Designing an antibody Fv against a Rieske domain-containing protein

The target is a Rieske domain-containing protein from a Planctomycetota bacterium: MSDPLDLLRVPGVARLQEGEAKKVRYPHGGDTLEILLCRVDGRLYALDTLCPHEGGRLSEGPLSQGRYATCPLHLYRFEPTNGASVGIECAPAKVYRVDEKDGCALVWIEEAV

The starting Fv, numbered sequentially along each chain: VH: EVQLQQSGAELVRPGALVKLSCKASGFTFTDYVIHWVKQRPEQGLELIGWINPNSGDIIYDPKFQDKASITADTSSNTAYLQLSSLTSEDTAVYYCARLRDRRLDYWGQGTTLTVSS VL: DIKMTQSPSSMSASLGESVTITCKASRDISNFLSWYQQKPWKSPKTLIYYADKLADGVPSRFSGSGSGQDYSLTISSLESDDTATYYCLQLYEVPFTFGSGTKLELK

Computed backbone of the complex, before any changes:
């Protein structure tokens, strides 16, 4: 269980279409967190945009094969559900808990590691 | 030793199609993304697009999406850049480059393409 | 798109001097910036990556600095071999973009 937590509220996520992703920036700890919201199988997922491989940023727009977040440096793909890499060995992308309520995404932010 | 060996100079007419090659040696081809870069005289450097040879995934800069086609052949360790509907604006030197550790760390020698009527 | 504003576009300097070339990004690029040297008729060569890390085989008189949107390449103790065009490149966000280049000539 995370302690402390911040709650990021993102309105208008009902407009995020199946197989699409959108970036949101959130001030946190004197820096800016950049979060990728992904719609897969009707559900909303949230990842940190930091690619765990060599530190690129995961892209917004269409998801690869309608399912995977992609880092454009090496075109590596990650599962939005759990951050796992696809077809390669590397550390998983960081994921955040997200709920969708009344067209709003509720993203719980922990301290980034 | 890492090498990216590019195909020879091309002189072509407007409207033609050309396919440039970039043969890799000295590293595992499928481990690295290959970028293609255009350089016109006095115009600087432009990234065209890049390919992951392992997955076949490609990204194009939007300016080149209708001009360029990037492929890779893992059996010959070769990346290709195909340019279509050539005009004088396509006259340039074209480089392939390997991406490693957030930089383009090795570049081919370049291929000069001249489009002339 | 992230615009890279590189300055100056050209410059002349004397042997032994120090010069600084700058790149300003239109948005924060989190040190995803590299510097390249291109001599006439040659392919570009990496000098600096991740804002301040020296590439292998590059003399220590080349150094990079900066963060956020503002980055610099400094060449100390200029040698005649430093006559070249220098480019910055951001690899933070697609489309990846080069600066317009700085032509450096030694007097």
């Amino acid at each position: 269980m995370s302690d402390p937590l911040d709650l990021l509220r993102v309105p208008g996520v009902a407009r995020l279409q199946e197989g699409e992703a959108k970036k949101v920036r959130y001030p946190h700890g004197g820096d800016t967190l950049e979060i990728l919201l992904c719609r897969v199988d009707g559900r909303l997922y949230a990842l940190d945009t930091l690619c765990p491989h060599e530190g690129g940023r995961l892209s917004e727009g269409p998801l690869s094969q309608g399912r995977y977040a992609t880092c454009p440096l090496h075109l590596y793909r990650f599962e939005p559900t759990n951050g796992a890499s696809v077809g390669i060995e590397c550390a998983p992308a960081k994921v955040y808990r997200v709920d969708e309520k009344d067209g709003c995404a509720l993203v719980w932010i922990e301290e980034a590691v | 030793e890492v090498q990216l060996q590019q195909s020879g100079a091309e002189l072509v007419r407007p409207g033609a199609l050309v396919k440039l090659s970039c043969k890799a040696s000295g590293f595992t081809f499928t481990d690295y993304v290959i970028h293609w870069v255009k350089q016109r005289p006095e115009q600087g450097l432009e990234l065209i697009g890049w390919i992951n040879p392992n997955s076949g995934d490609i990204i194009y800069d939007p300016k080149f999406q209708d001009k360029a086609s990037i492929t890779a052949d893992t059996s010959s360790n070769t990346a290709y850049l195909q340019l279509s509907s050539l005009t004088s604006e396509d006259t340039a030197v074209y480089y392939c480059a390997r991406l490693r550790d957030r930089r383009l760390d090795y570049w081919g020698q370049g291929t000069t393409l001249t489009v002339s009527s | 798109d992230i615009k890279m504003t590189q300055s100056p576009s050209s410059m002349s300097a004397s042997l032994g001097e120090s010069v600084t070339i700058t790149c300003k990004a239109s948005r924060d690029i989190s040190n995803f910036l590299s510097w390249y040297q291109q001599k006439p008729w040659k392919s570009p060569k990496t000098l600096i990556y991740y804002a301040d890390k020296l590439a292998d085989g590059v003399p220590s008189r080349f150094s990079g600095s900066g963060s956020g949107q503002d980055y610099s390449l400094t060449i100390s103790s200029l040698e005649s071999d430093d006559t070249a065009t220098y480019y910055c490149l951001q690899l933070y966000e697609v489309p990846f973009t080069f600066g317009s280049g700085t032509k450096l000539e030694l007097k």

Every structure and binding verdict here comes from computation, not experiment.

In the heavy chain, CDR-H2 Pro53 has no steady target contact, while CDR-H3 Asp101 and Arg102 hydrogen-bond to target Glu54. Light Leu91 in CDR-L3 rests on target Leu73. What happens with heavy P53T, D101R and R102P plus light L91M?

The variant underperforms the starting design in silico, and its placement is uncertain. Removing the like-charge pairing of heavy Asp101 with target Glu54 sounds helpful, but this trial cannot isolate that effect.

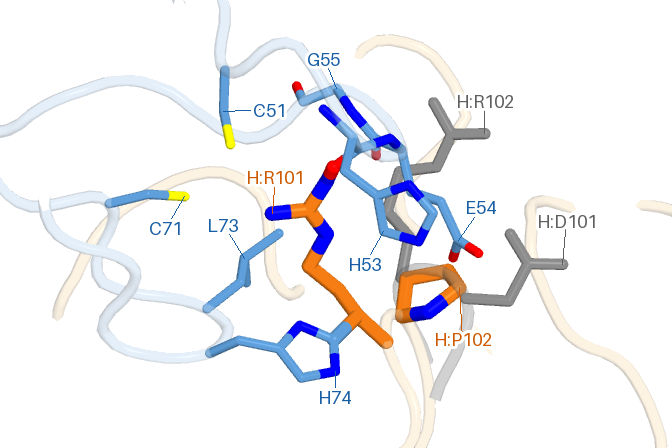
Heavy D101R and R102P near target Glu54, Leu73 and His74, with old side chains gray, new ones orange and target residues blue. Here and below, any dashes link polar atoms that lie close in one sampled model; the text counts only contacts that most of the models share.

Heavy Asn54 in CDR-H2 grazes target Gly87, and heavy Arg102 bonds to the backbone of target Glu54. How do heavy N54I and R102P fare?

A weaker binder is expected, with no reliable pose. Proline cannot donate a hydrogen bond and restricts the backbone, either of which could matter.

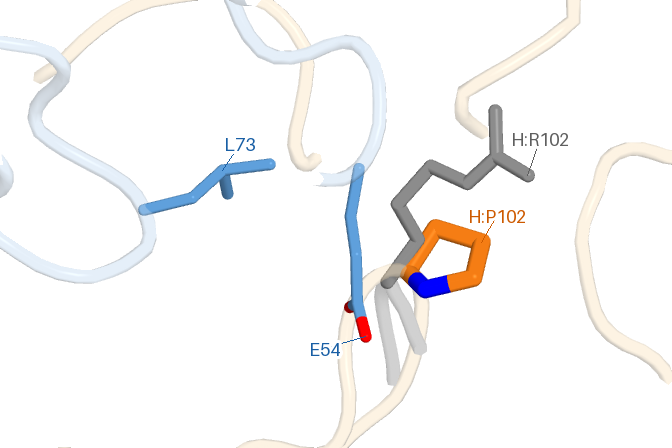
Heavy R102P, overlaid on the incumbent's pose, near target Glu54 and Leu73.

Heavy Asp57 in CDR-H2 forms a salt bridge with target Arg77, heavy Leu99 in CDR-H3 contacts target Leu73 and His74, and light Phe32 in CDR-L1 covers target Gly55 and Gly56. What follows from heavy D57Q and L99H with light F32V?

This combination underperforms in silico. Its contacts are unresolved, though losing a charge pair and nonpolar surface is a plausible cost.

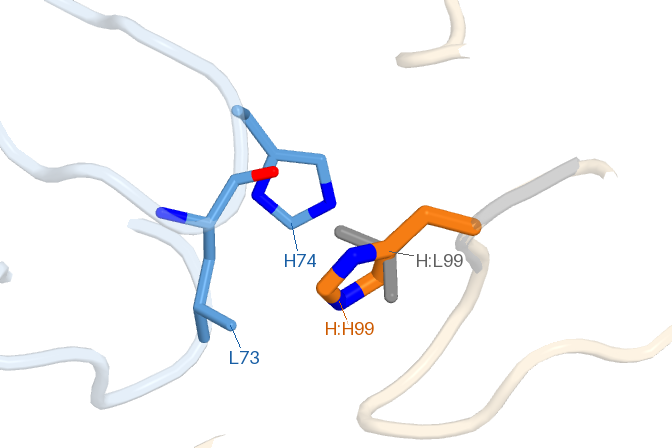
Heavy L99H, overlaid on the incumbent's pose, beside target Leu73 and His74.

Suppose only the heavy residues bonding to target Glu54 change. What do D101G and R102P do?

The result is expected to bind more weakly and cannot be placed confidently. Every variant carrying heavy R102P has lost, which casts suspicion on proline, although it never appears alone.

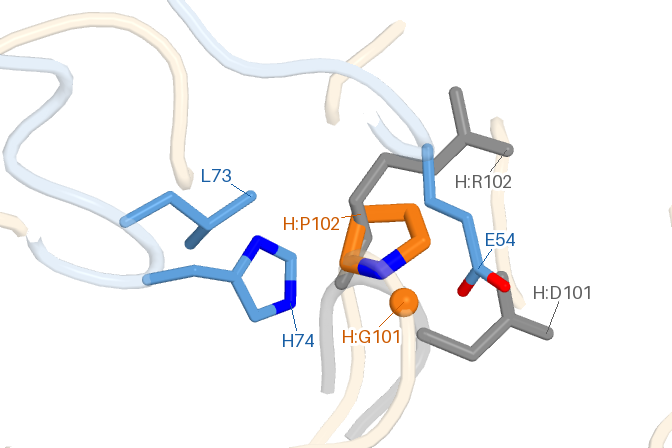
Heavy D101G and R102P near target Glu54, Leu73 and His74.

Heavy Leu99 meets target Leu73 and His74, while light Tyr92 in CDR-L3 lies against target Arg57. How does heavy L99T with light Y92D compare?

It underperforms in silico, so the starting design remains the incumbent. No dependable pose emerges. Aspartate could pair with the arginine, but small, polar threonine may cover its patch poorly.

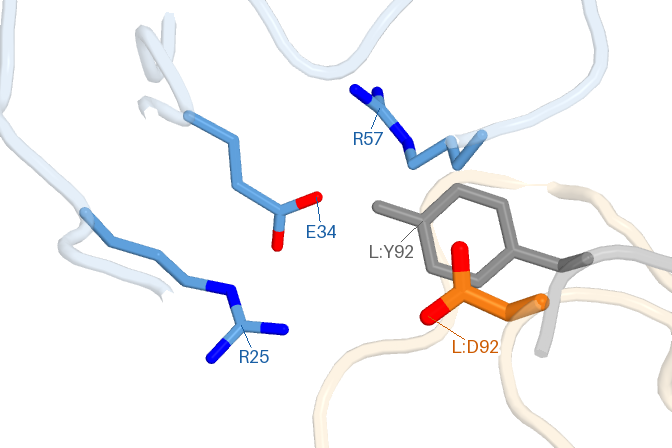
Light Y92D near target Arg25, Glu34 and Arg57.

Heavy Asn52 in CDR-H2 bonds to the target's His74 backbone and touches its Leu75. Heavy Leu99 sits on target Leu73 and His74, and light Ser30 in CDR-L1 brushes target Arg57. What comes of heavy N52S and L99F with light S30R?

The variant outperforms in silico and becomes the incumbent. Heavy Ser52 keeps the packing but loses the bond, and heavy Phe99 meets the same partners as leucine, perhaps covering them more fully. Light Arg30 forms a salt bridge with target Asp31 and bonds to the target's Thr32 backbone, despite the like charge of nearby target Arg57. Elsewhere, heavy Asp57 gains a bond to target Ser64, and light Glu93 pairs with target Lys23. No single substitution can claim the gain.

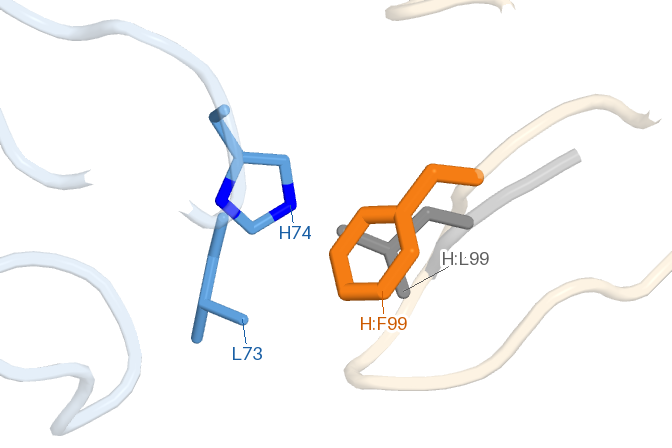
Heavy L99F beside target Leu73 and His74.

Heavy Ser52 now touches target Leu75, light Arg30 reaches target Asp31 and Thr32, and light Val94 in CDR-L3 contacts target Pro72. What about heavy S52K with light R30L and V94M?

A much weaker binder is expected, without a trustworthy pose. Leucine cannot keep arginine's polar contacts, and the longer lysine and methionine may crowd the interface.

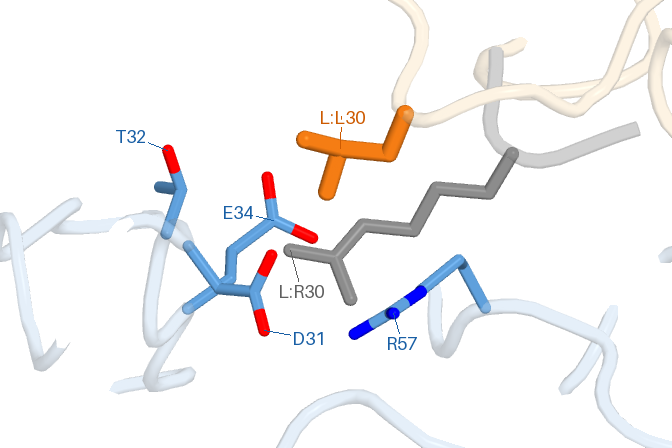
Light R30L near target Asp31, Thr32 and Arg57.

Heavy Ser55 in CDR-H2 scarcely reaches target Arg77, and light Tyr92 still leans on target Arg57. How do heavy S55N and light Y92D perform?

Together they outperform the incumbent in silico and are carried forward. Heavy Asn55 bonds to the target's Leu75 backbone, lies against target Arg77 and bonds to it through its own backbone. Light Asp92 forms a salt bridge with target Arg57. Both plausibly help, and the earlier loss with Y92D may reflect heavy L99T or the different background.

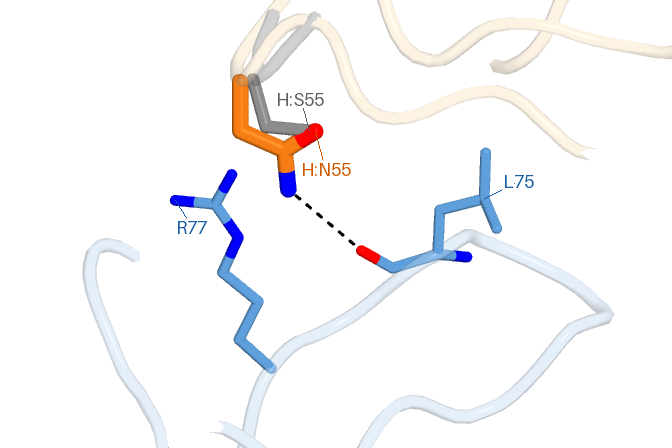
Heavy S55N beside target Leu75 and Arg77.

Heavy Arg102 bonds to target Glu54, and light Val94 touches target Pro72. Heavy Arg103 in CDR-H3 and light Arg27 in CDR-L1 lack steady contacts. What results from heavy R102K and R103Q with light R27F and V94D?

This design is expected to be a stronger binder and takes over as incumbent. Light Asp94 adds a hydrogen bond to target Ser59 while retaining the proline contact. Heavy Lys102 and light Phe27 only skim target Glu54 and Arg25, respectively, and heavy Gln103 has no steady partner. The new bond may contribute, as may heavy Asp101 no longer sitting close to target Glu54.

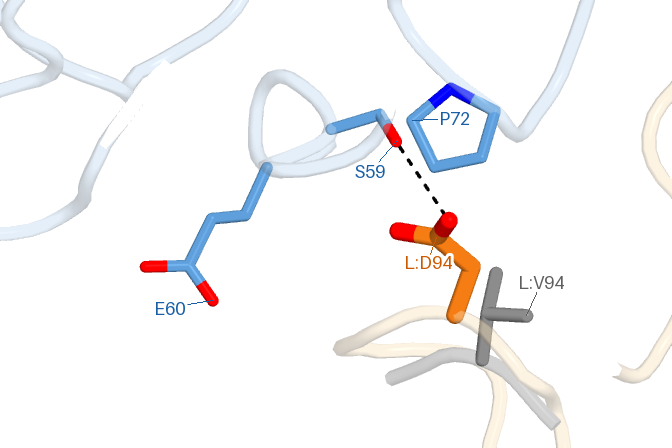
Light V94D near target Ser59, Glu60 and Pro72.

Heavy Ser52 and Phe99 cover the target's Leu73 to Leu75 stretch, and light Asp92 pairs with target Arg57. Where do heavy S52N and F99H with light D92Y lead?

They underperform by a wide margin in silico, leaving the pose uncertain. Tyrosine forfeits the salt bridge, and the more polar histidine may be a poor stand-in for phenylalanine.

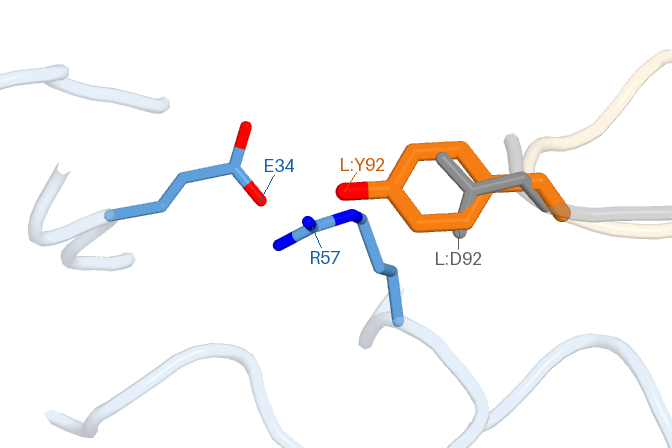
Light D92Y, overlaid on the incumbent's pose, near target Glu34 and Arg57.

Light Phe32 lies over target Gly55 and Leu73. Light Phe27 and Leu91 just graze target Arg25 and Leu73, respectively, and heavy Asn54 has no steady contact. What do heavy N54Y and light F27A, F32L and L91V yield?

The expectation is a far weaker binder. There is no reliable structure to explain it, but shrinking three light-chain side chains could loosen the packing.

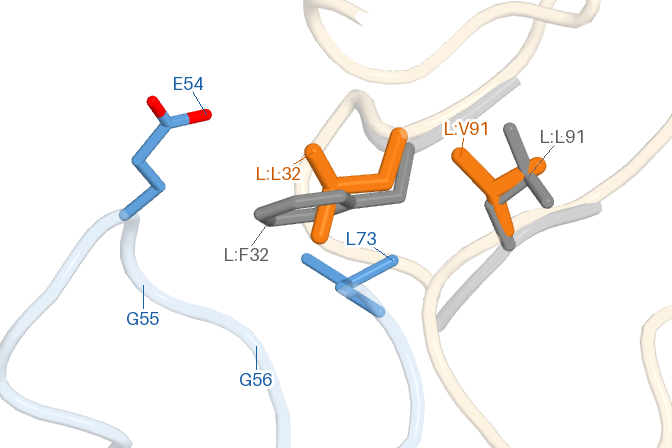
Light F32L and L91V, overlaid on the incumbent's pose, near target Gly55, Gly56 and Leu73.

Heavy Asn55 and Asp57 engage target Leu75 and Arg77, while light Asp92 and Asp94 hold target Arg57 and Ser59, respectively. How do heavy N55Q and D57R with light D92G and D94I fare?

The set underperforms in silico. Heavy Gln55 bonds instead to the target's His74 backbone, and heavy Arg57 puts positive charge beside target Arg77. Light Gly92 offers target Arg57 only a backbone bond, and light Ile94 packs without bonding. The lost salt bridges probably contribute.

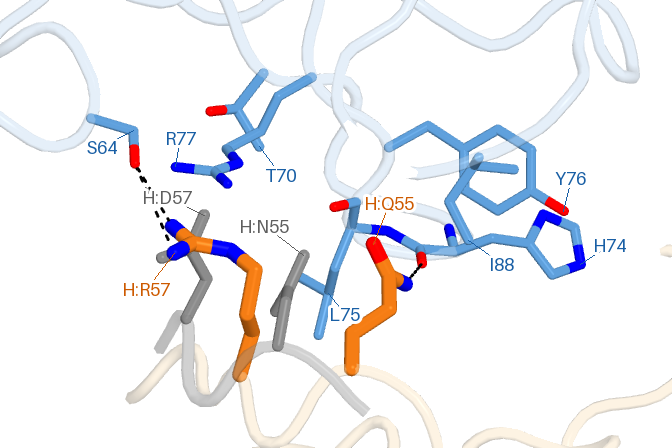
Heavy D57R and N55Q near target Ser64, His74, Leu75 and Arg77.

Heavy Asn55 bonds to target Leu75 and Arg77, light Arg30 now bonds to the target's Gly55 backbone, and light Phe96 in CDR-L3 rests on target Pro72 and Leu73. What happens with heavy N55R and light R30Q and F96W?

Much weaker binding is expected, and the contacts cannot be assigned. The new arginine may repel target Arg77, and tryptophan may be too bulky.

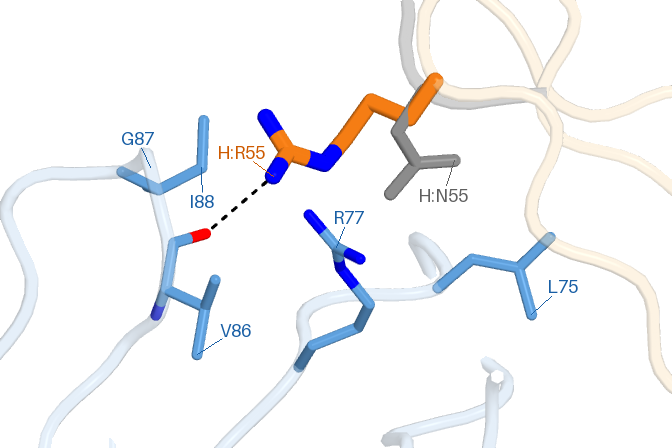
Heavy N55R near target Leu75, Arg77 and Gly87.

Heavy Ile51 in CDR-H2 brushes target Leu75, while light Arg30 and Phe32 both meet target Gly55. What is the effect of heavy I51V with light R30K and F32Y?

Although conservative, these substitutions underperform heavily in silico and give no clear pose. Lysine's shorter reach or tyrosine's added hydroxyl might fit badly, but the cause is unresolved.

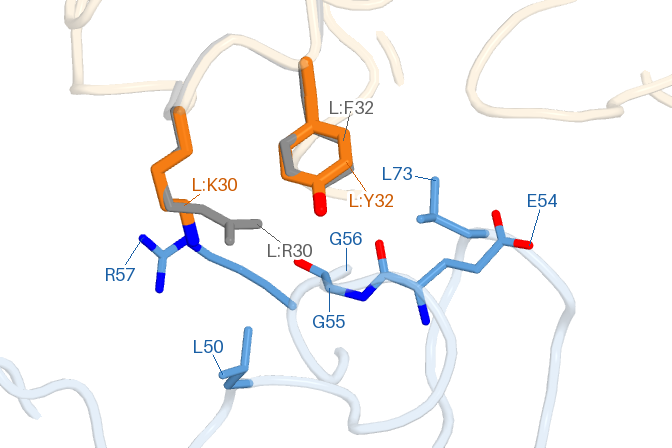
Light R30K and F32Y, overlaid on the incumbent's pose, near target Gly55, Arg57 and Leu73.

Heavy Val33 in CDR-H1 contacts target His74 and Leu75, heavy Trp50 in CDR-H2 bonds to the target's Pro72 backbone, and heavy Asp57 pairs with target Arg77. How do heavy V33N, W50L and D57M compare?

They are expected to make a weaker binder. Heavy Asn33 gains a bond to the target's Leu73 backbone, but heavy Leu50 and Met57 supply only packing, and heavy Asn55 loses its hold on target Arg77. The polar contacts lost seem to outweigh the gain.

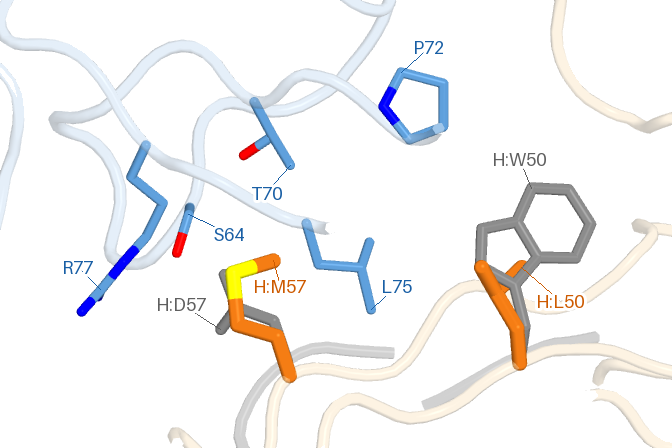
Heavy D57M and W50L near target Ser64, Pro72, Leu75 and Arg77.

Heavy Asn55 engages target Leu75 and Arg77, and heavy Phe99 covers target Leu73 and His74. Light Phe27 skims target Arg25, and light Asp94 bonds to target Ser59. What if heavy N55S and F99L with light F27R and D94V restore the starting residues?

The variant underperforms in silico. Heavy Leu99 keeps the same partners and light Arg27 has no steady one, while heavy Ser55 and light Val94 lack their predecessors' hydrogen bonds. Unchanged heavy Asp57 also loses its salt bridge, suggesting that neighboring contacts support one another.

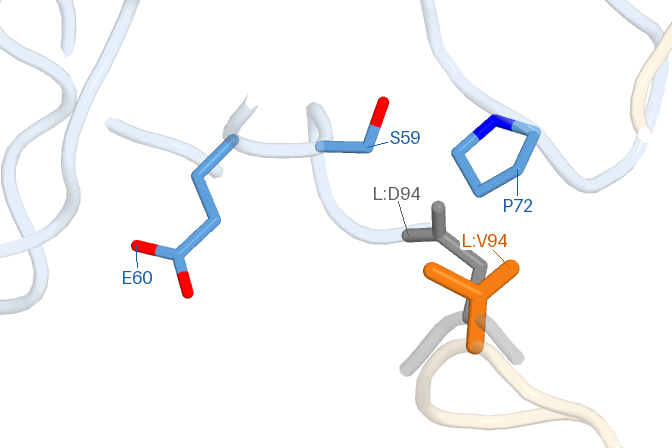
Light D94V near target Ser59, Glu60 and Pro72.

The best design overall is the ninth trial's, carrying heavy N52S, S55N, L99F, R102K and R103Q with light R27F, S30R, Y92D and V94D. It has a confidently modelled interface and is expected to be a far stronger binder than the start.

Its sequence: VH: EVQLQQSGAELVRPGALVKLSCKASGFTFTDYVIHWVKQRPEQGLELIGWISPNNGDIIYDPKFQDKASITADTSSNTAYLQLSSLTSEDTAVYYCARFRDKQLDYWGQGTTLTVSS VL: DIKMTQSPSSMSASLGESVTITCKASFDIRNFLSWYQQKPWKSPKTLIYYADKLADGVPSRFSGSGSGQDYSLTISSLESDDTATYYCLQLDEDPFTFGSGTKLELK

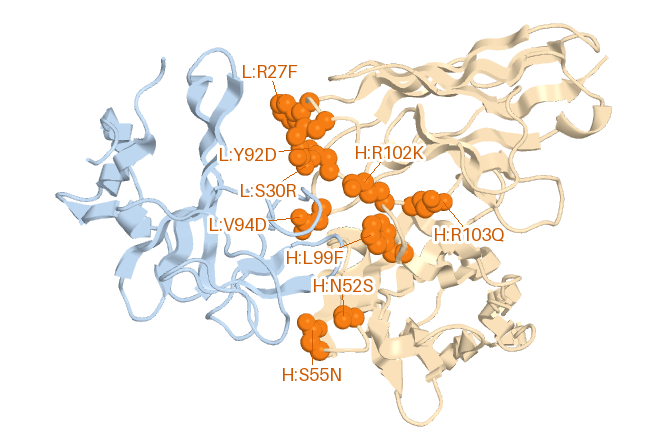
The final complex, with the target pale blue, the binder pale orange and side chains that differ from the start as orange spheres.

The predictions favor nonpolar and aromatic cover for the target's Pro72 to Leu75 stretch, supplied by heavy Val33, Trp50, Ile59 and Phe99 and light Phe32 and Phe96, with a small serine at heavy position 52. Around that core they favor acids facing the target's basic residues: heavy Asp57 for target Arg77, light Asp92 for target Arg57, and light Glu93 for target Lys23 and Arg25. Heavy Asn55, light Arg30 and light Asp94 add hydrogen bonds.

Because the substitutions come in groups, the cautions are tentative. The predictions disfavor positive charge near target Arg77, proline at heavy position 102, polar residues at heavy position 99, and replacing light Arg30 or Phe32, even with close relatives.